The target is a phosphohistidine phosphatase from Alphaproteobacteria, or possibly one domain of it. Its binding site combines helical residues with neighbouring loops and presents both greasy and charged side chains.

Target sequence: MLNLSLIRHAKSDWSNFDGDDMSRPISMKGKKKTEKILKFLEKKEKQIVFKEIFCSPSRRTKETLKLLLEKVSNDPKIYYLEDLYHSSAINIFDTVMLHAKLNRVLVVSHEPLISSSIENFFSGSNNKYYLNAIEEYTTSAFFNVSFKCKEWFEINKAVSKINFYKKPKDL

Starting design, a 68-residue minibinder: MSLVDFFREMARKNGEAFEALFTAYFKALRKLEEESSPESEEDAEEVKKILRAMLVARRMVQEERRRQ

Structure prediction before any mutation:
């Protein structure tokens, strides 16, 4: 059983924007909304566990990850991947197939890459979490899916279950 | 012919052969990553480039079929 979580970075702070997208930090409002998501995860899972984390190299994704790591109960392997910042050639599920080796994975990334990846991978689904995620993937929103297979490269043909999708405003 | 174009044609014309080769490359990659030597790391990076091209090609074929 493989488990994949996708989170969009927290709302960024534009107040001191100097034109450098990579350096834009998260806002206090974004921090508070992300903390709502983390509280939901703690209640649902009792312990938040990720074995591998793949994060976009931008400041806002790194700062969002820092908030998550305060609550993660284990010591995950963390990798920073450019394909999670700007990629038009492959989607997030492809990036996971290529890089992931452990069975509980978190990806920290951006829109529109997250929602377009979900739409591409689960195209034609009537699942309510899928429909909500492709309609609106807000900052700090969290998507979780399981695959009934042993290897990440098998996920295209595996039975999958979209477990939940949560936005801060749902909480 | 680019690597992506080669795999795109393969995926179009012989999906079974494409998927078999795809699986074989991933199994080879995982074995190389278990070896943890400088030589196996260099080989793993080359296999990743091949696999990335295959993933791009598969996405293109899937998109073409959806438009039909």
């Amino acid at each position: 059983m493989l488990n994949l979580s996708l989170i969009r970075h927290a709302k960024s702070d534009w107040s001191n924007f100097d034109g450098d997208d990579m350096s834009r930090p998260i806002s206090m409002k974004g921090k508070k909304k992300t903390e709502k998501i983390l509280k939901f995860l703690e209640k649902k899972e009792k312990q938040i566990v990720f074995k591998e984390i793949f994060c976009s190299p931008s400041r806002r994704t790194k700062e969002t990850l820092k908030l998550l790591l305060e609550k993660v109960s284990n010591d995950p392997k963390i990798y920073y991947l450019e394909d999670l910042y700007h990629s038009s050639a492959i989607n997030i599920f492809d990036t996971v197939m290529l890089h992931a080796k452990l069975n509980r994975v978190l990806v920290v990334s951006h829109e529109p890459l997250i929602s377009s990846s979900i739409e591409n991978f689960f195209s034609g689904s009537n699942n309510k979490y899928y429909l909500n995620a492709i309609e609106e993937y807000t900052t700090s929103a969290f998507f979780n899916v399981s695959f009934k297979c042993k290897e990440w490269f098998e996920i295209n043909k595996a039975v999958s279950k979209i477990n939940f999708y949560k936005k801060p405003k749902d909480l | 012919m680019s690597l992506v174009d080669f795999f795109r044609e393969m995926a179009r014309k012989n999906g079974e052969a494409f998927e078999a080769l795809f699986t074989a490359y991933f199994k080879a990659l995982r074995k190389l990553e278990e070896e943890s030597s400088p030589e196996s790391e260099e080989d793993a990076e080359e296999v990743k480039k091949i696999l990335r091209a295959m993933l791009v090609a598969r996405r293109m074929v899937q998109e073409e079929r959806r438009r039909q």

Nothing here is measured: every structure and every effect on binding is a computed prediction.

The binder's second helix lays F26 against target M97, L98 and F153, hydrogen bonds to the target backbone through R30, and pairs E33 with target K101. On its third helix, K48 and L51 meet target L98, R52 pairs with target D83, L55 rests on target D94, and V56 on target A89. Each mutant alters the template, meaning the best binder so far, which is initially the starting design.

Problem: Would changing F to M at position 26 and E to K at position 33 disrupt binding?

Solution: Yes, binding is predicted to suffer. Binder M26 keeps target F153 but loses M97 and L98. Binder K33 still lies against target K101, but a salt bridge gives way to two positive charges, a plausible cost. The template stays.

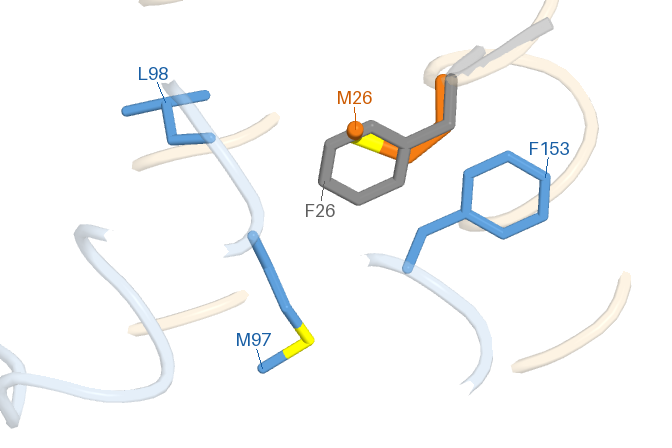
F to M at position 26 near target M97, L98 and F153, with the old side chain gray, the new one orange and target residues blue. The close-ups each come from a single predicted structure, whose polar contacts are dashed; the description keeps to bonds found in a majority of the models.

Problem: Following F to Y at position 22 and E to Q at position 33, how does the binder compare with the template?

Solution: It is predicted to bind worse. Binder Y22 only grazes target F153, as phenylalanine did, and now M97 too. Uncharged Q33 cannot form the salt bridge and hardly reaches target K101, which may explain the decline.

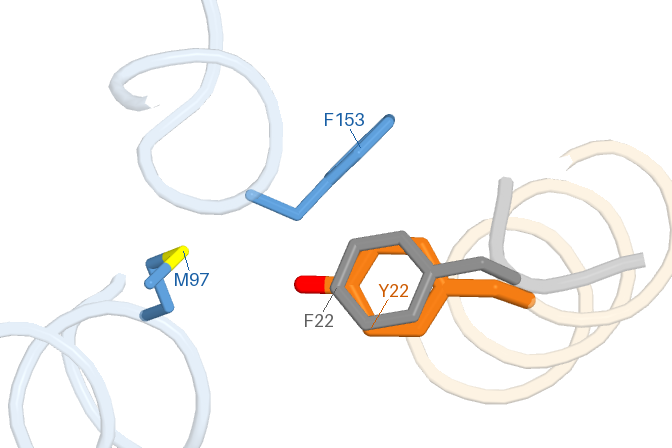
F to Y at position 22, with target M97 and F153.

Problem: Is it true that F to M at position 26 and R to Q at position 66 would leave binding unaffected?

Solution: No, predicted binding rises. Flexible, greasy M26 sits against target L98 and F153, while binder R30 gains a hydrogen bond to the backbone of target L98 and contact with K101. Binder Q66 skims target N120 and S123, as arginine did. M26 fared worse alongside K33, so the accompanying change matters. Both changes enter the template.

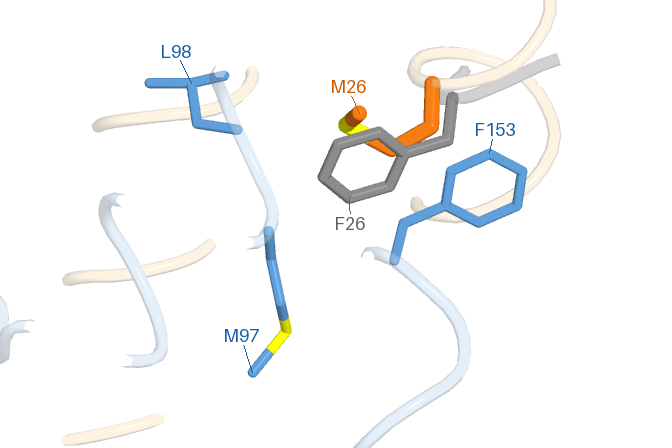
F to M at position 26, shown with target M97, L98 and F153.

Problem: Are K to R at position 48 and R to E at position 59 likely to make the binder stickier?

Solution: No, it is predicted to be less sticky. Either side chain at 48 just brushes target L98. Binder R59 hydrogen bonds to the backbone of target A89 and leans on I90. E59 instead bonds to target N91 and brings a negative charge close to target D94, where repulsion is likely.

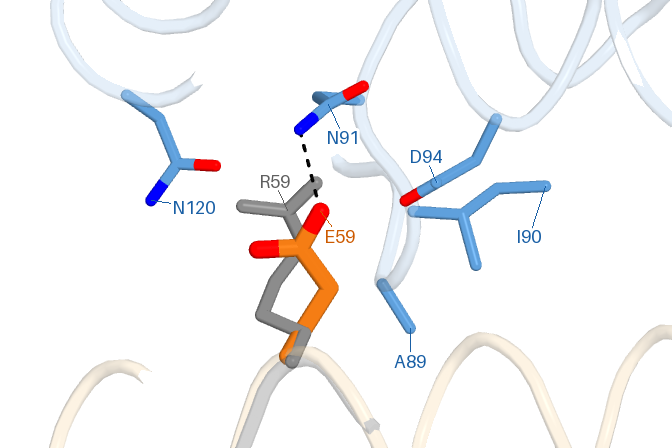
R to E at position 59, with target A89, I90, N91 and D94.

Problem: Are R to Y at position 30 and E to D at position 33 deleterious to binding?

Solution: Yes, severely so in the model. Binder R30 donates hydrogen bonds to the backbone of target M97, L98 and A100. Y30 forfeits all three and lies against target E151 and F153. Binder D33 keeps the salt bridge to target K101, so the lost backbone bonds are the likelier cause.

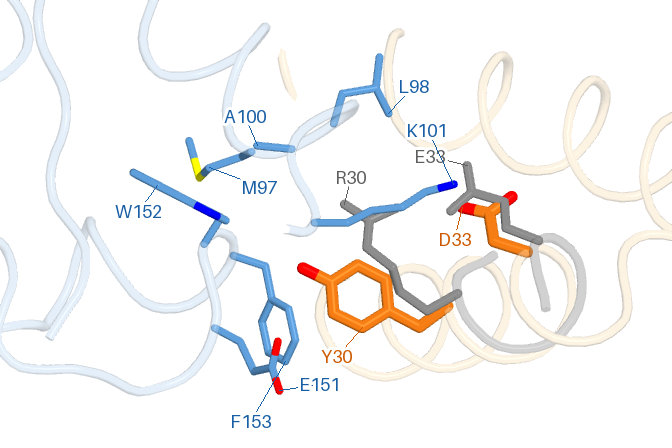
R to Y at position 30 and E to D at position 33, with target M97, L98, A100, K101, E151 and F153.

Problem: Would L to I at position 29 and R to N at position 59 disrupt binding?

Solution: Yes, predicted binding falls sharply. Binder I29 loses a faint contact with target L98. N59 keeps the backbone bond to target A89 and adds a bond to D94, but no longer rests on I90. Arginine's length and charge may matter, though these contacts hardly explain so large a drop.

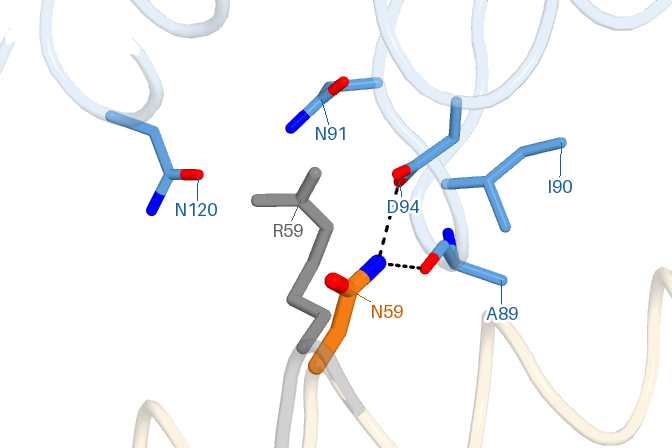
R to N at position 59, with target A89, I90 and D94.

Problem: Following L to A at position 55 and R to A at position 59, how does the binder compare?

Solution: It is expected to bind much worse. Binder A55 still meets target D94 and adds I90, but A59 loses both the bond to target A89 and the contact with I90. Binder V56 also leaves target A89. Two small side chains probably cover this loop poorly.

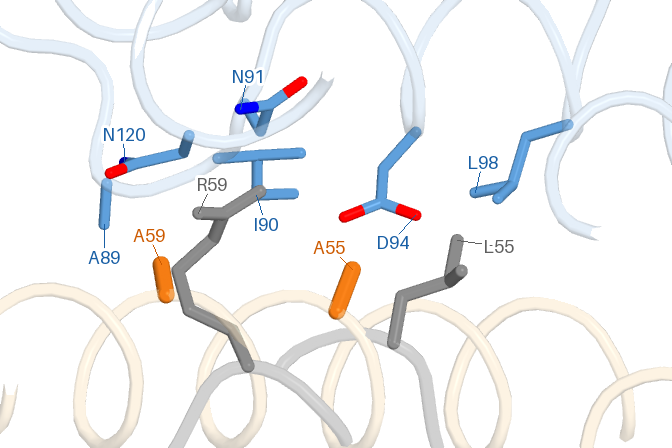
L to A at position 55 and R to A at position 59, with target A89, I90 and D94.

Problem: Is it true that R to L at position 30 and R to Y at position 52 would leave binding unaffected?

Solution: No, predicted binding drops. Binder L30 meets target F153, but its hydrocarbon side chain cannot bond to the target backbone. Binder Y52 trades the salt bridge with target D83 for a hydrogen bond and lies against D83 and I90. The added packing apparently does not repay the polar losses.

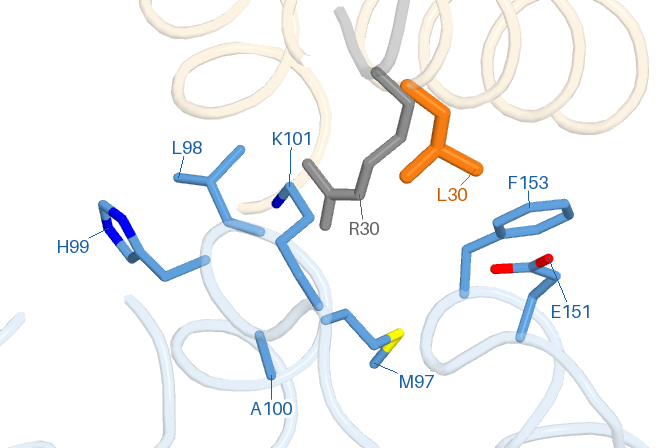
R to L at position 30, with target M97, L98, A100 and F153.

Problem: Are S to A at position 40 and E to A at position 63 likely to make the binder stickier?

Solution: No, predicted binding is about the same. Neither position is in lasting contact with the target, before or after, so there is little to gain or lose. The template stays.

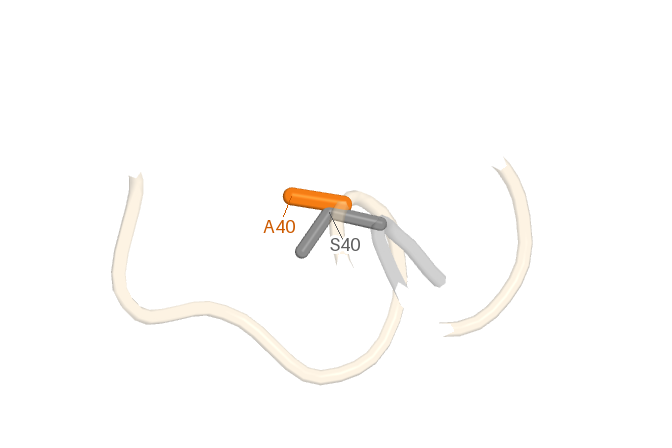
S to A at position 40, with no target residue near enough to draw.

Problem: Are A to N at position 11 and L to V at position 51 deleterious?

Solution: No, the pair is predicted to be advantageous. Position 11, on the first helix, remains clear of the target. The smaller V51 keeps leucine's contact with target L98, while binder K48 now settles on L98 and binder F22 on target F153. The helices may sit more snugly, though neither change can be credited alone. Both enter the template.

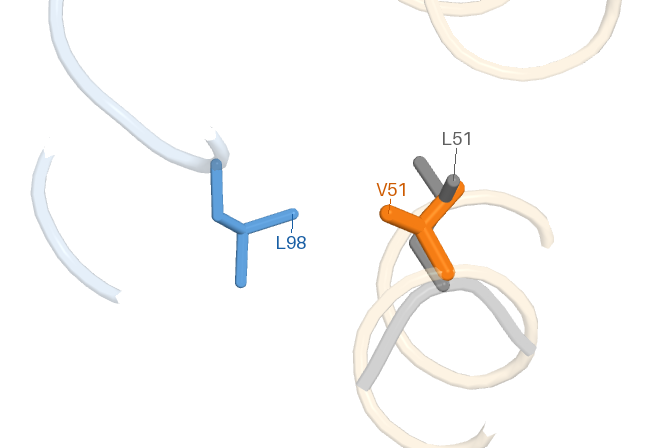
L to V at position 51, with target L98.

Problem: Would E to Q at position 19 and K to M at position 27 disrupt binding?

Solution: Yes, the model gives weaker binding. Binder position 19 still lies against target K157, and position 27 against target F153, so the contacts offer no clear explanation. Removing a negative charge beside the target's lysine may contribute.

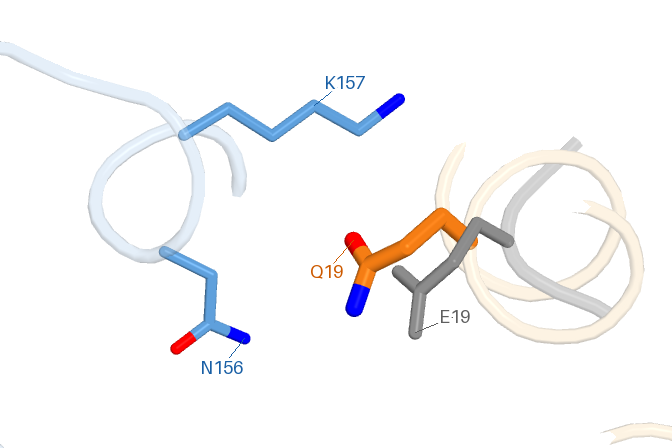
E to Q at position 19, with target N156 and K157.

Problem: Following R to L at position 30 and R to M at position 59, how does the binder compare?

Solution: It is predicted to bind far worse, with no reliable placement on the target. In the template, R30 bonds to the target backbone and R59 now lies along target I90 and N91. Greasy replacements remove the charge and hydrogen bond donors at both spots, which may leave the binder unanchored.

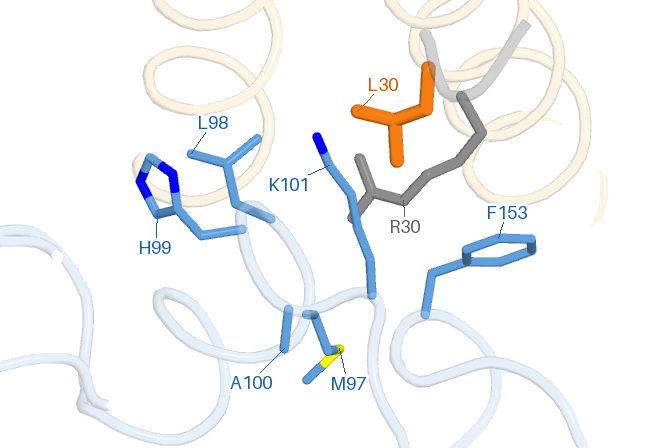
R to L at position 30, laid onto the earlier design's pose, with target M97, L98, A100 and K101.

Problem: Is it true that R to S at position 30 and R to I at position 59 would leave binding unaffected?

Solution: No, predicted binding drops steeply, and how the binder would sit is uncertain. Serine is probably too short to reach the target backbone as R30 does, and branched isoleucine lacks R59's reach and polar tip beside target I90 and N91.

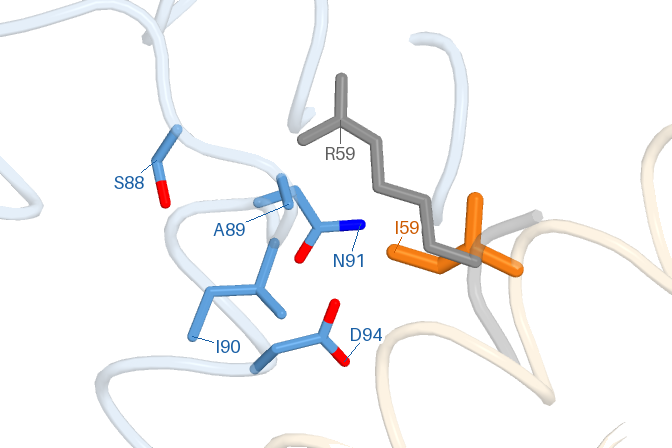
R to I at position 59, with target A89, I90, N91 and D94.

Problem: Are E to K at position 19 and F to M at position 22 likely to make the binder stickier?

Solution: No, it is expected to be much less sticky. Binder K19 leaves target K157, as like charges might, and M22 loses the ring's contact with target F153. A new salt bridge between binder R58 and target D94 does not make up the difference.

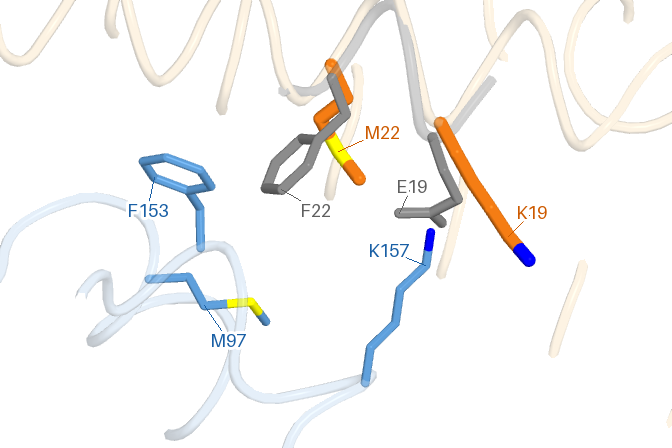
E to K at position 19 and F to M at position 22, with target M97, F153 and K157.

Problem: Are R to H at position 52 and Q to E at position 66 deleterious?

Solution: No, they are predicted to be roughly neutral. Binder H52 swaps the salt bridge with target D83 for a hydrogen bond and meets target L98, which binder K48 releases. E66 only skims target N120. A salt bridge at 52 thus seems dispensable in this setting. The template stays.

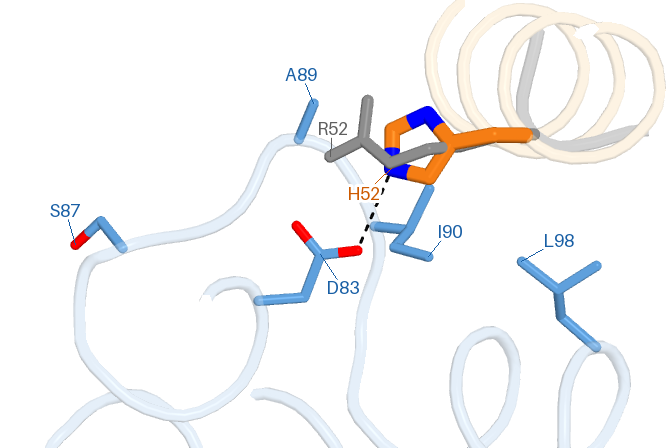
R to H at position 52, with target D83 and L98.

Problem: Would R to Y at position 30 and E to T at position 33 disrupt binding?

Solution: Yes, computed binding weakens. Binder Y30 again gives up the backbone bonds to lie against target E151 and F153. T33 touches target K101 but has no charge to pair with it. Both losses plausibly count.

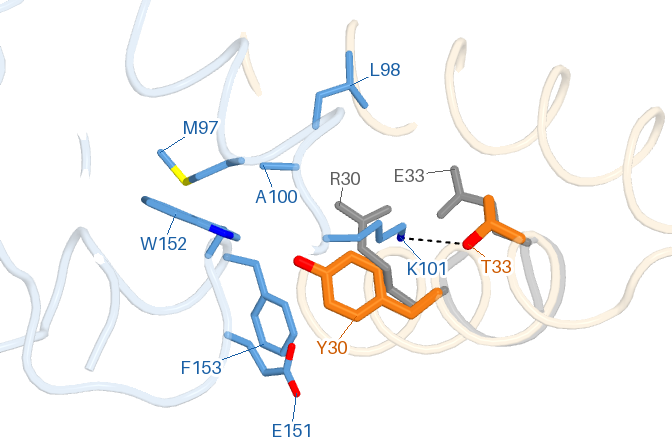
R to Y at position 30 and E to T at position 33, with target M97, L98, A100, K101, E151 and F153.

Problem: Following E to R at position 19 and R to D at position 52, how does the binder compare?

Solution: It is predicted to bind far worse, and no trustworthy arrangement emerges. Judging from the template, binder R19 would face target K157 and binder D52 would face target D83. Repulsion at both spots is a reasonable inference.

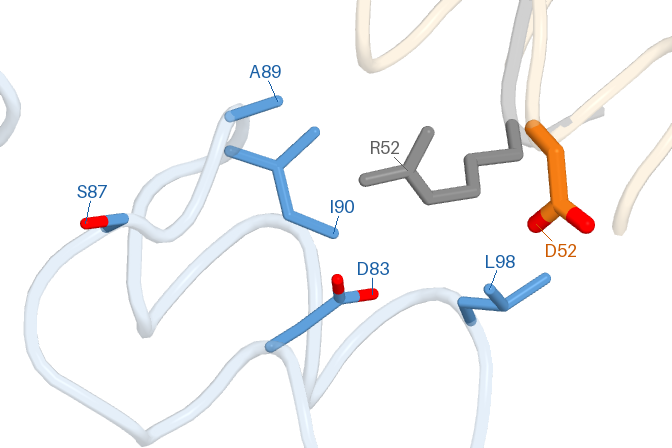
R to D at position 52, with target D83, S87, A89, I90 and L98.

Problem: Is it true that R to K at position 30 and V to A at position 56 would leave binding unaffected?

Solution: No, predicted binding falls. Binder K30 keeps the positive charge but pairs with target E151 instead of bonding to the backbone, suggesting that arginine's broad, multi-donor tip matters beyond its charge. The smaller A56 keeps target A89 but loses I90.

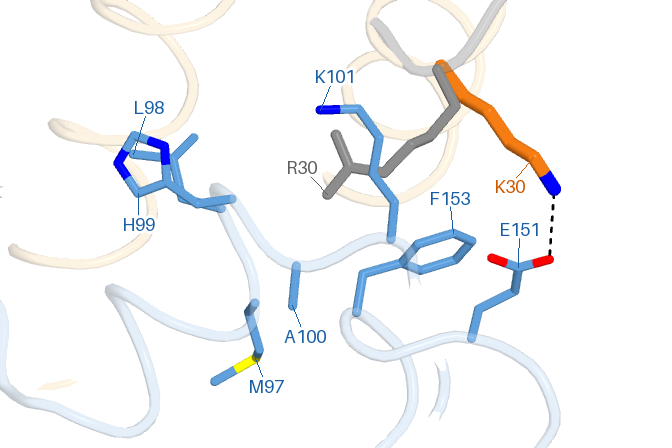
R to K at position 30, with target M97, L98, A100 and E151.

The best design carries A to N at position 11, F to M at position 26, L to V at position 51 and R to Q at position 66. It is predicted to bind better than the start, and its interface is modelled with confidence.

Final sequence: MSLVDFFREMNRKNGEAFEALFTAYMKALRKLEEESSPESEEDAEEVKKIVRAMLVARRMVQEERQRQ

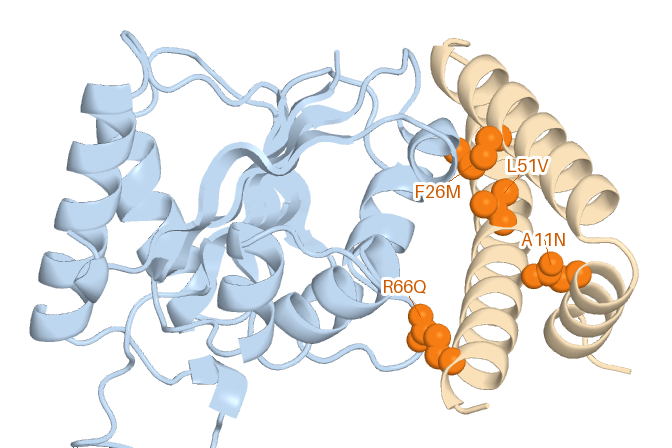
The whole final complex, with the target pale blue, the binder pale orange and side chains that differ from the start as orange spheres.

Since changes always come in pairs, single-position preferences are inferences. The predictions most consistently favor two binder arginines: R30, bonding to the backbone of target M97, L98 and A100, and R59, lying along target I90 and N91. Every mutant replacing either fares worse. They also favor glutamate at binder positions 33 and 19, facing target K101 and K157, and arginine or histidine at 52, bonding to target D83.

Around these, the favored design supplies greasy contacts: F22 and M26 on target F153, M26 and V51 on target L98, and V56 on target A89 and I90, with L55 resting on target D94. The predictions argue against shortening the arginines or making them greasy, shrinking the side chains over the target's A89 and I90 loop, and placing like charges beside target D83, D94, K101 or K157.